# Side-chain substitutions in a minibinder against NudJ

Target, the bacterial phosphatase NudJ: MSNQAEQSATSHARMEARLTVAALVQWQGRFLVVEEEIKGLRRFNQPAGHVEQGENLLEAACRELKEETGLTAMPTAWLGTYLFKPADSDATYVRTAIIFDLEKAPGQHHPEDPDGDVLACHWLTLEEIAECKPALRSPLVWQCIQDYLAGTRLPLSALKAFI

Starting binder, 86 residues: MSLYDEIVRELRRRGLRPSPDALEVIRRLASGEYNYVWAEGALEWLVFDKKITPEQYKLIKDVMLEAVKARGIPLDDLEEQIRRHR

Predicted structure:
Amino acid sequence: MSNQAEQSATSHARMEARLTVAALVQWQGRFLVVEEEIKGLRRFNQPAGHVEQGENLLEAACRELKEETGLTAMPTAWLGTYLFKPADSDATYVRTAIIFDLEKAPGQHHPEDPDGDVLACHWLTLEEIAECKPALRSPLVWQCIQDYLAGTRLPLSALKAFI
Amino acid sequence: MSLYDEIVRELRRRGLRPSPDALEVIRRLASGEYNYVWAEGALEWLVFDKKITPEQYKLIKDVMLEAVKARGIPLDDLEEQIRRHR
């Protein structure tokens, strides 16, 4: 019997957490943003998703970037790890954002997961993103961009997995 | 009854007197400046900024959604909303 099942039945034992990753990608002043449809509503997000069994955080981030946008790029820094509890959810998202660098212009690319929630990819300026703040998946989308612009860069070597 | 008055009246019936910040979101929804997606997102920013509680957010968004659906108003037009707010 898993202790997690018994502990999740008590309201005071442990938070319910969802381990996720996100890809922050910038090219010439534009940020990679995906348009996703969740529960019939369209939102903008960084390419992002849950960590799957057997993946480390970098593997998950690379996979989500590829699945949701068709891009393969080099992860270069850990931007940050953010806890966020949506107002209408009992779950807390643990979002680890990874910075990816492009060596050249991204070219044409599109979502590669036909069963996924991502409808389209956009390269938006900061001003365009600021103008659509209410359409962002969460305030974390904005926070990640602000931290990136502030120069936050943490070493990828600090993201370790023993799974 | 206007969409604005319908929403505010229903919120008061359910025990909530919306703050000025929440009333502004409702007004923009009712005028068509916001669609539902934009209005719901603006409310979430109010929670993030601690101007309304999560409980107030849940009630307001539910009442707004009920009212918009009852009138057959589309929930989103993301491209149009981007154009309006450029």

The site on NudJ included a strand running through L41, R42, R43 and F44, a loop bearing A87 and D88, and a largely helical stretch from E128 to W142. The binder faced it with helices 3, 4 and 5 and nearby loops. Below, residues belong to the binder unless marked as the target's. All structures and outcomes were computed, and none was checked by experiment.

Each variant was built on and compared with the reference, meaning the best design up to that point.

## G41Y and E44L

G41Y with E44L greatly hurt predicted binding. Both original helix 3 residues only grazed the target, G41 near NudJ R43 and P134. The variant could not be placed reliably. A tyrosine may not have fitted where glycine sat, but neither substitution was tested alone.

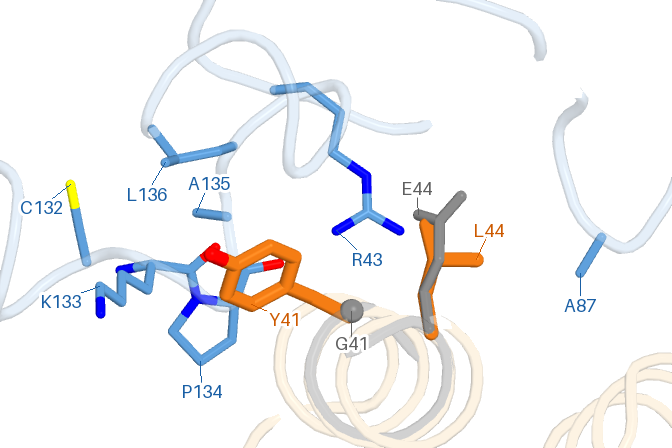
G41Y and E44L laid onto the earlier pose, with old side chains gray, new ones orange, and target R43, A87, C132, K133, P134, A135 and L136 blue. Dashes in these pictures mark polar contacts in a single prediction; the description keeps to bonds found in a majority of the models.

## Y36F

Y36F was expected to leave the complex about as strong as before, and was not kept. Without its hydroxyl, this helix 3 ring no longer rested steadily on target L41, and V37 lost its backbone hydrogen bond to target R43. The contacts do not explain why this cost so little.

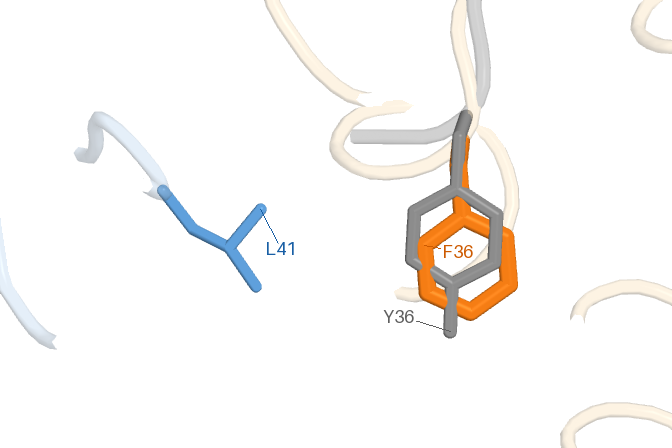
Y36F beside target L41.

## N35L and W38F

The interface with N35L and W38F was likely far better, and this variant became the reference. Loop position 35 made no steady contact before or after. On helix 3, F38 lay against target C132, P134 and A135, as tryptophan had.

Elsewhere, D76 gained packing on target L41, I82 reached target C132, and R86 formed a salt bridge with target E131, while V37 and L75 each lost some packing. The smaller ring perhaps let the binder settle better, although L35 may also have contributed.

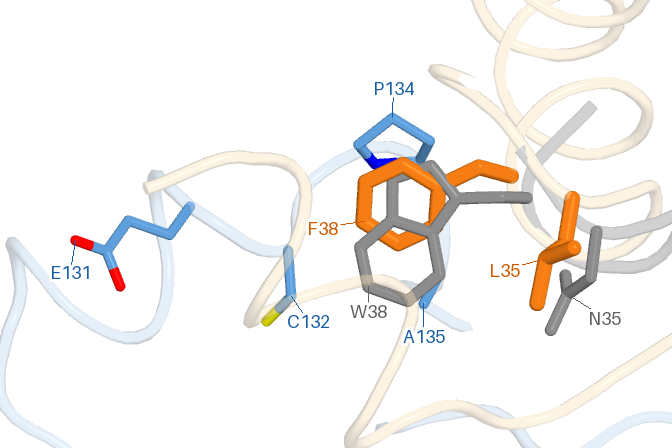
W38F and N35L with target E131, C132, P134 and A135.

## Y34W and Y36R

With Y34W and Y36R, the binder was predicted to rank far below the reference. Loop residue 34 lost its light touch on target P134, while R36 still lay on target L41. E40 lost its salt bridge to target R43, and D76 its hydrogen bond to the target R42 backbone. Added positive charge may have disturbed binding along this arginine-bearing strand.

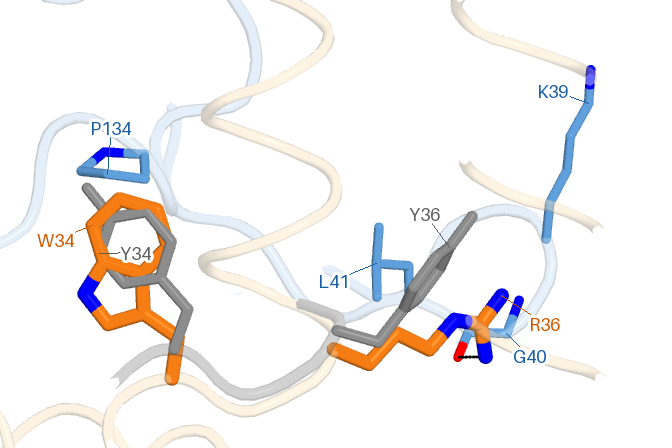
Y36R and Y34W with target K39, G40, L41 and P134.

## K61A and I82V

Pairing K61A with I82V hurt modelled binding. K61, on helix 4, had only brushed target D88, and alanine made no steady contact. On helix 5, valine held target F44 but no longer reached target C132, and the R86 salt bridge disappeared. Shorter hydrophobic reach is a plausible cause, though it was not isolated.

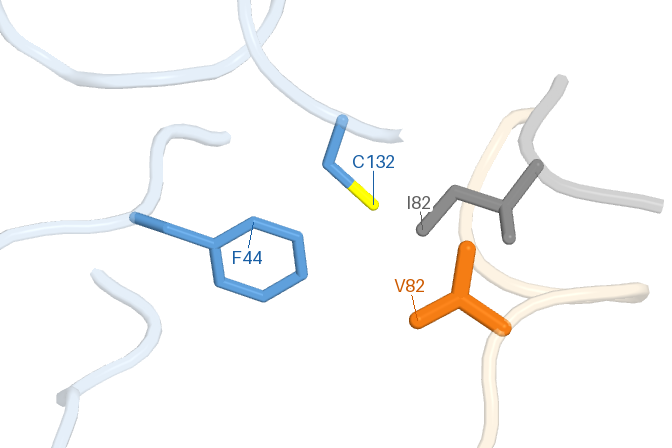
I82V near target F44 and C132, with the old binder laid onto the new pose.

## I82N

I82N was expected to weaken the complex severely. Asparagine kept neither of isoleucine's contacts with target F44 and C132, and nearby L78 also came off target F44. A polar amide appears to be a poor partner for this hydrophobic patch.

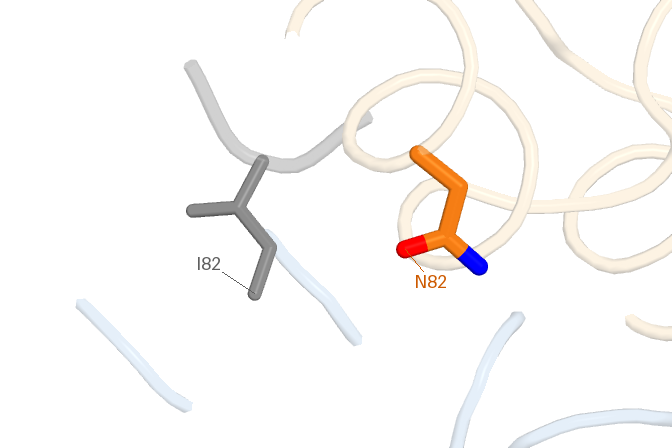
I82N, with the old binder laid onto the new pose.

## E40L

The computed interface for E40L was far worse than the reference's. Glutamate on helix 3 had formed a salt bridge with target R43, whereas leucine merely skimmed target L41 and R43. New salt bridges, from E44 to target R43 and from K61 to target D88, apparently could not compensate, suggesting that the placement of the charge mattered.

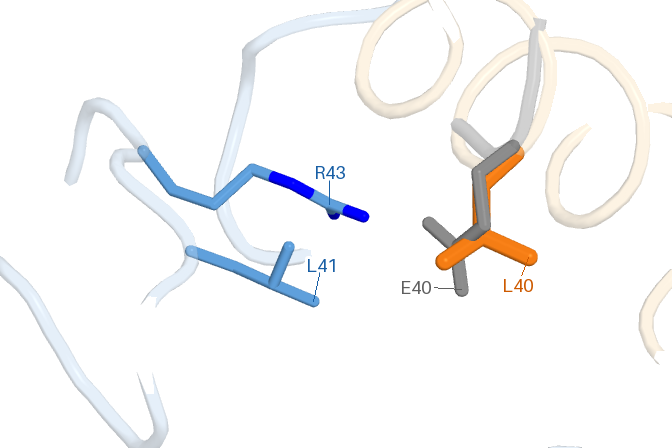
E40L beside target L41 and R43.

## K58I and D76F

With K58I and D76F, the design fell far below the reference in predicted binding. Position 58, on helix 4, stayed against target D88. In the loop, F76 lay on target R42 and F44 but lost aspartate's hydrogen bond to the target R42 backbone. A phenyl ring cannot accept that bond as a carboxylate does, which may explain part of the decline.

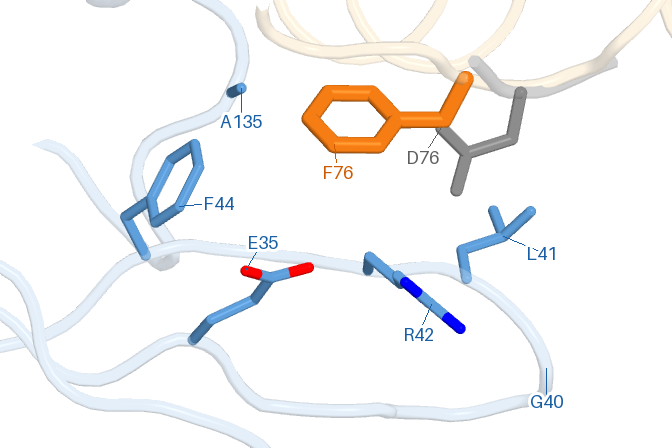
D76F with target E35, G40, L41, R42, F44 and A135.

## F38E

F38E sharply reduced predicted binding. The ring had covered target C132, P134 and A135, while glutamate only grazed the last two. Trading nonpolar packing for a charge that prefers water was probably costly here.

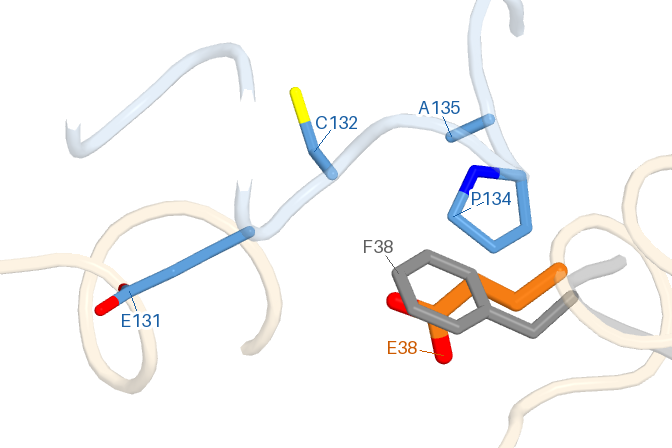
F38E facing target E131, C132, P134 and A135.

## V37G

V37G was expected to strengthen the complex and was carried forward in the new reference. Glycine gave up valine's packing on target L41 but retained the backbone hydrogen bond to target R43. Glycine usually destabilizes a helix, yet removing this side chain may have let helix 3 sit more comfortably against the strand.

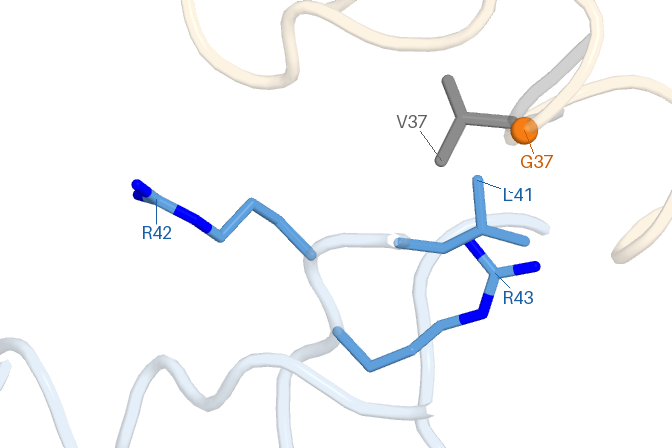
V37G beside target L41, R42 and R43.

## Y34A and D76A

The modelled interface with Y34A and D76A was much poorer. Position 34 had no steady contact in either form. A76 lost the hydrogen bond to the target R42 backbone and scarcely reached target L41, making it the likelier cause, though not a proven one.

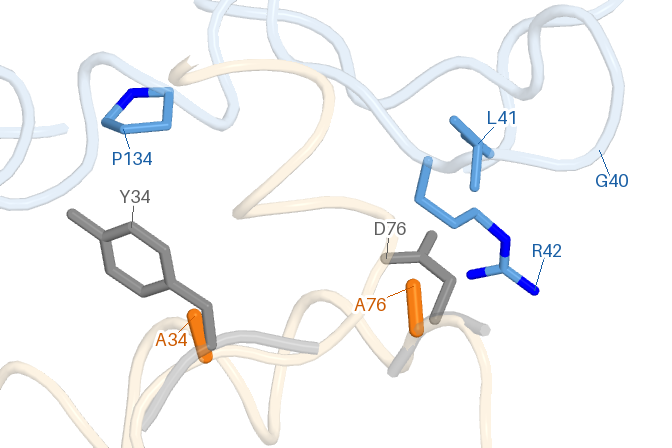
D76A and Y34A with target G40, L41, R42 and P134.

## L78H and R86M

With L78H and R86M, the binder was predicted to rank below the reference. L78, on helix 5, had nestled against target E35, R42 and F44. Histidine instead met target R42 and R43, hydrogen bonding to the former's backbone. At the chain's end, M86 rested on target E128, which arginine had only brushed. These gains may not have repaid the lost leucine packing.

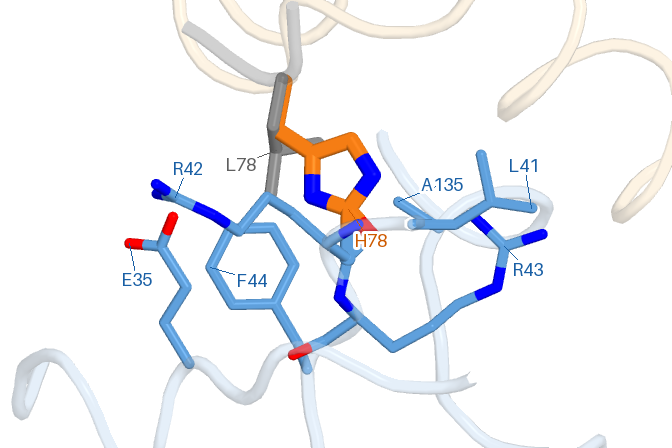
L78H with target E35, L41, R42, R43, F44 and A135.

## D76I

D76I on its own badly hurt computed binding. Isoleucine lay against target L41 and R42 but could not hydrogen bond to the backbone there. Together with the phenylalanine and alanine variants, this suggests that packing could not replace aspartate's polar contact.

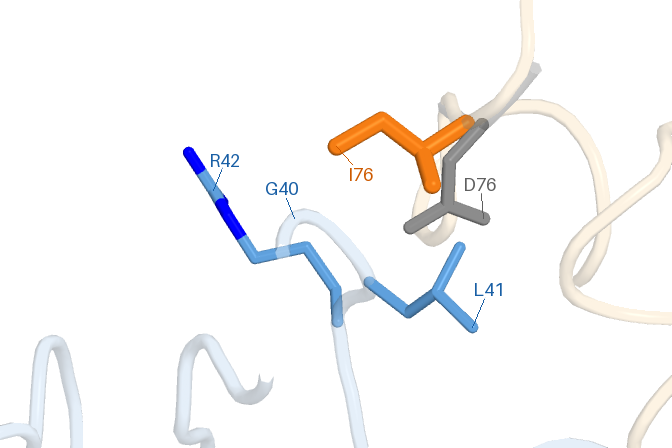
D76I beside target G40, L41 and R42.

## E40R and E44K

E40R with E44K was expected to weaken the complex greatly. Both new helix 3 side chains formed salt bridges with target D88. However, R40 put a positive charge beside target R43, probably turning attraction into repulsion, and F38 slipped off target C132.

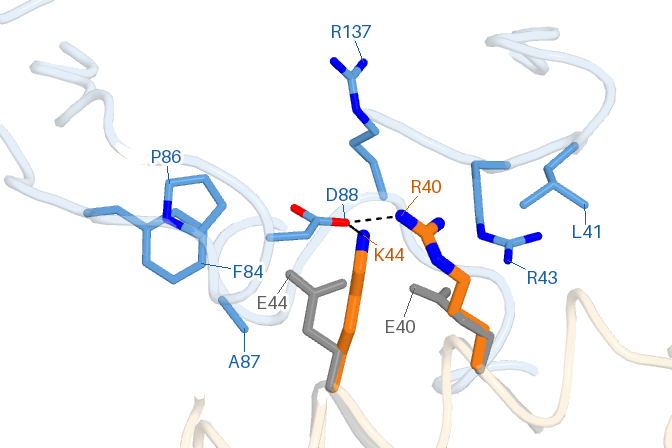
E40R and E44K with target L41, R43, F84, P86, A87, D88 and R137.

## G37Q

The predicted interface for G37Q was far worse. Glutamine kept the backbone hydrogen bond to target R43, added one to the target R42 backbone, and pressed against target L41 and R43, while D76 lost its packing on target L41. Since glycine also outperformed valine, crowding may have outweighed the extra contacts.

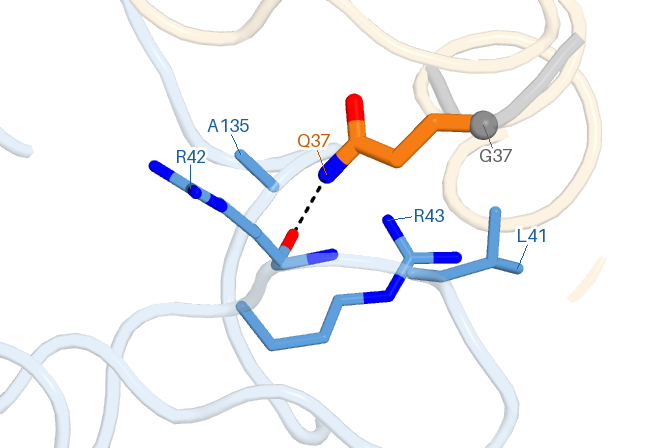
G37Q with target L41, R42, R43 and A135.

## A42T

With A42T, the design was predicted to rank alongside the reference, which stayed in place. Alanine on helix 3 had sat against target P134. Threonine touched it only lightly, and L78 lost contact with target E35, with no evident penalty.

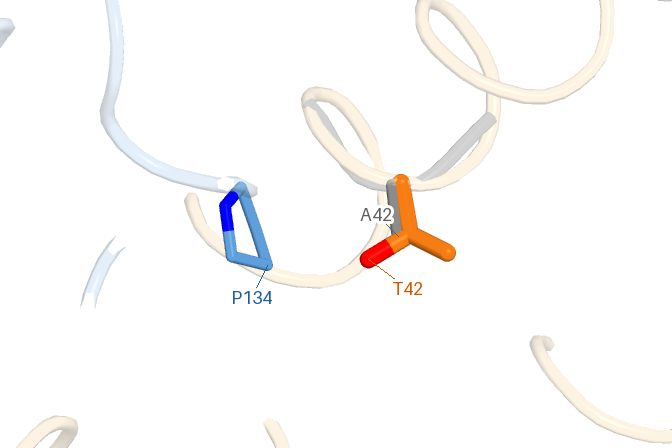
A42T beside target P134.

## L35P and H85R

L35P with H85R hurt predicted binding. Position 35 still made no steady contact, while R85, on helix 5, leaned on target E131 more firmly than histidine had. The contacts do not explain the decline, although proline might have constrained the loop leading into helix 3.

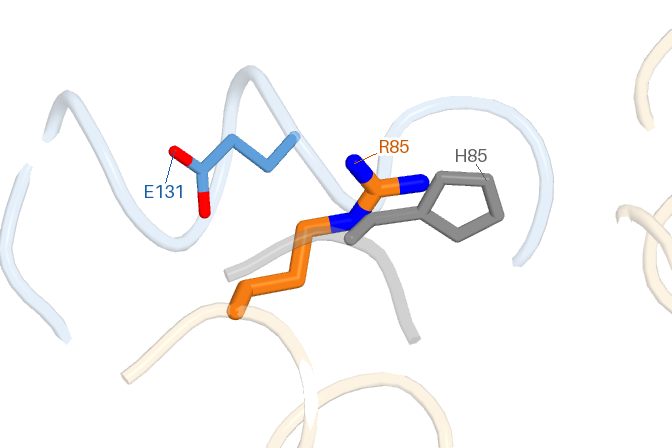
H85R near target E131, with the old binder laid onto the new pose.

## F48L

F48L was expected to make the complex much weaker. Leucine, on helix 3, still met target P139, but neighbouring V47 lost its packing on target A87. Aromatic rings often stack well on proline, and the broader phenylalanine may have helped position the helix.

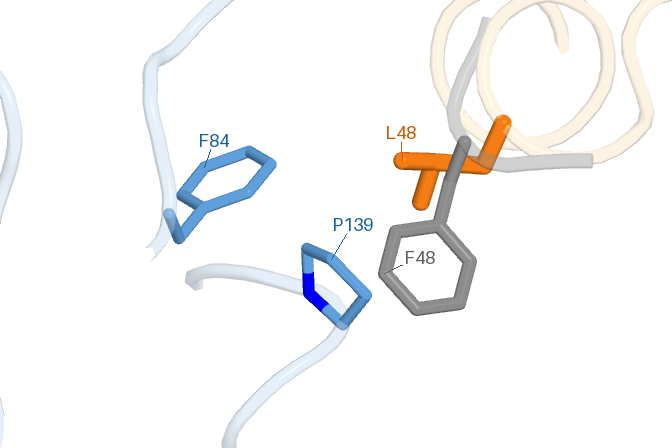
F48L with target F84 and P139.

## The final design

The best design carried N35L, V37G and W38F. It ranked far above the start in predicted binding, and its interface was modelled with confidence.

Final sequence: MSLYDEIVRELRRRGLRPSPDALEVIRRLASGEYLYGFAEGALEWLVFDKKITPEQYKLIKDVMLEAVKARGIPLDDLEEQIRRHR

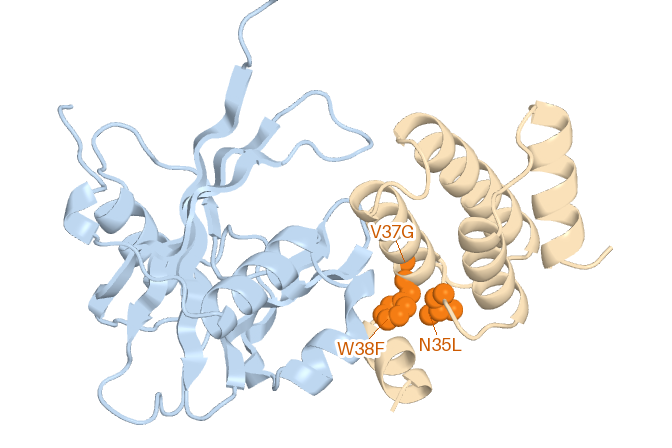
The final complex, with the target pale blue, the binder pale orange and side chains that differ from the start as orange spheres.

## What NudJ wants from a binder

Along the target's strand, the predictions favor precisely placed polar contacts: E40 paired with target R43, D76 hydrogen bonded to the target R42 backbone, and a glycine at 37 that binds through its own backbone. On the nonpolar surfaces they favor F38 against target C132, P134 and A135, an aromatic F48 on target P139, and hydrophobic L78 and I82 on target F44. W45 also contacted target K133, P139 and W142, but was never varied.

The predictions argue against a larger residue at 37, negative charge at 38, loss of the acid at 40 or 76, leucine at 48 and a polar amide at 82. Paired substitutions also suggest caution with bulk at 41 and positive charge at 36 or 40. In these models, adding contacts generally did not make up for disturbing well-placed ones.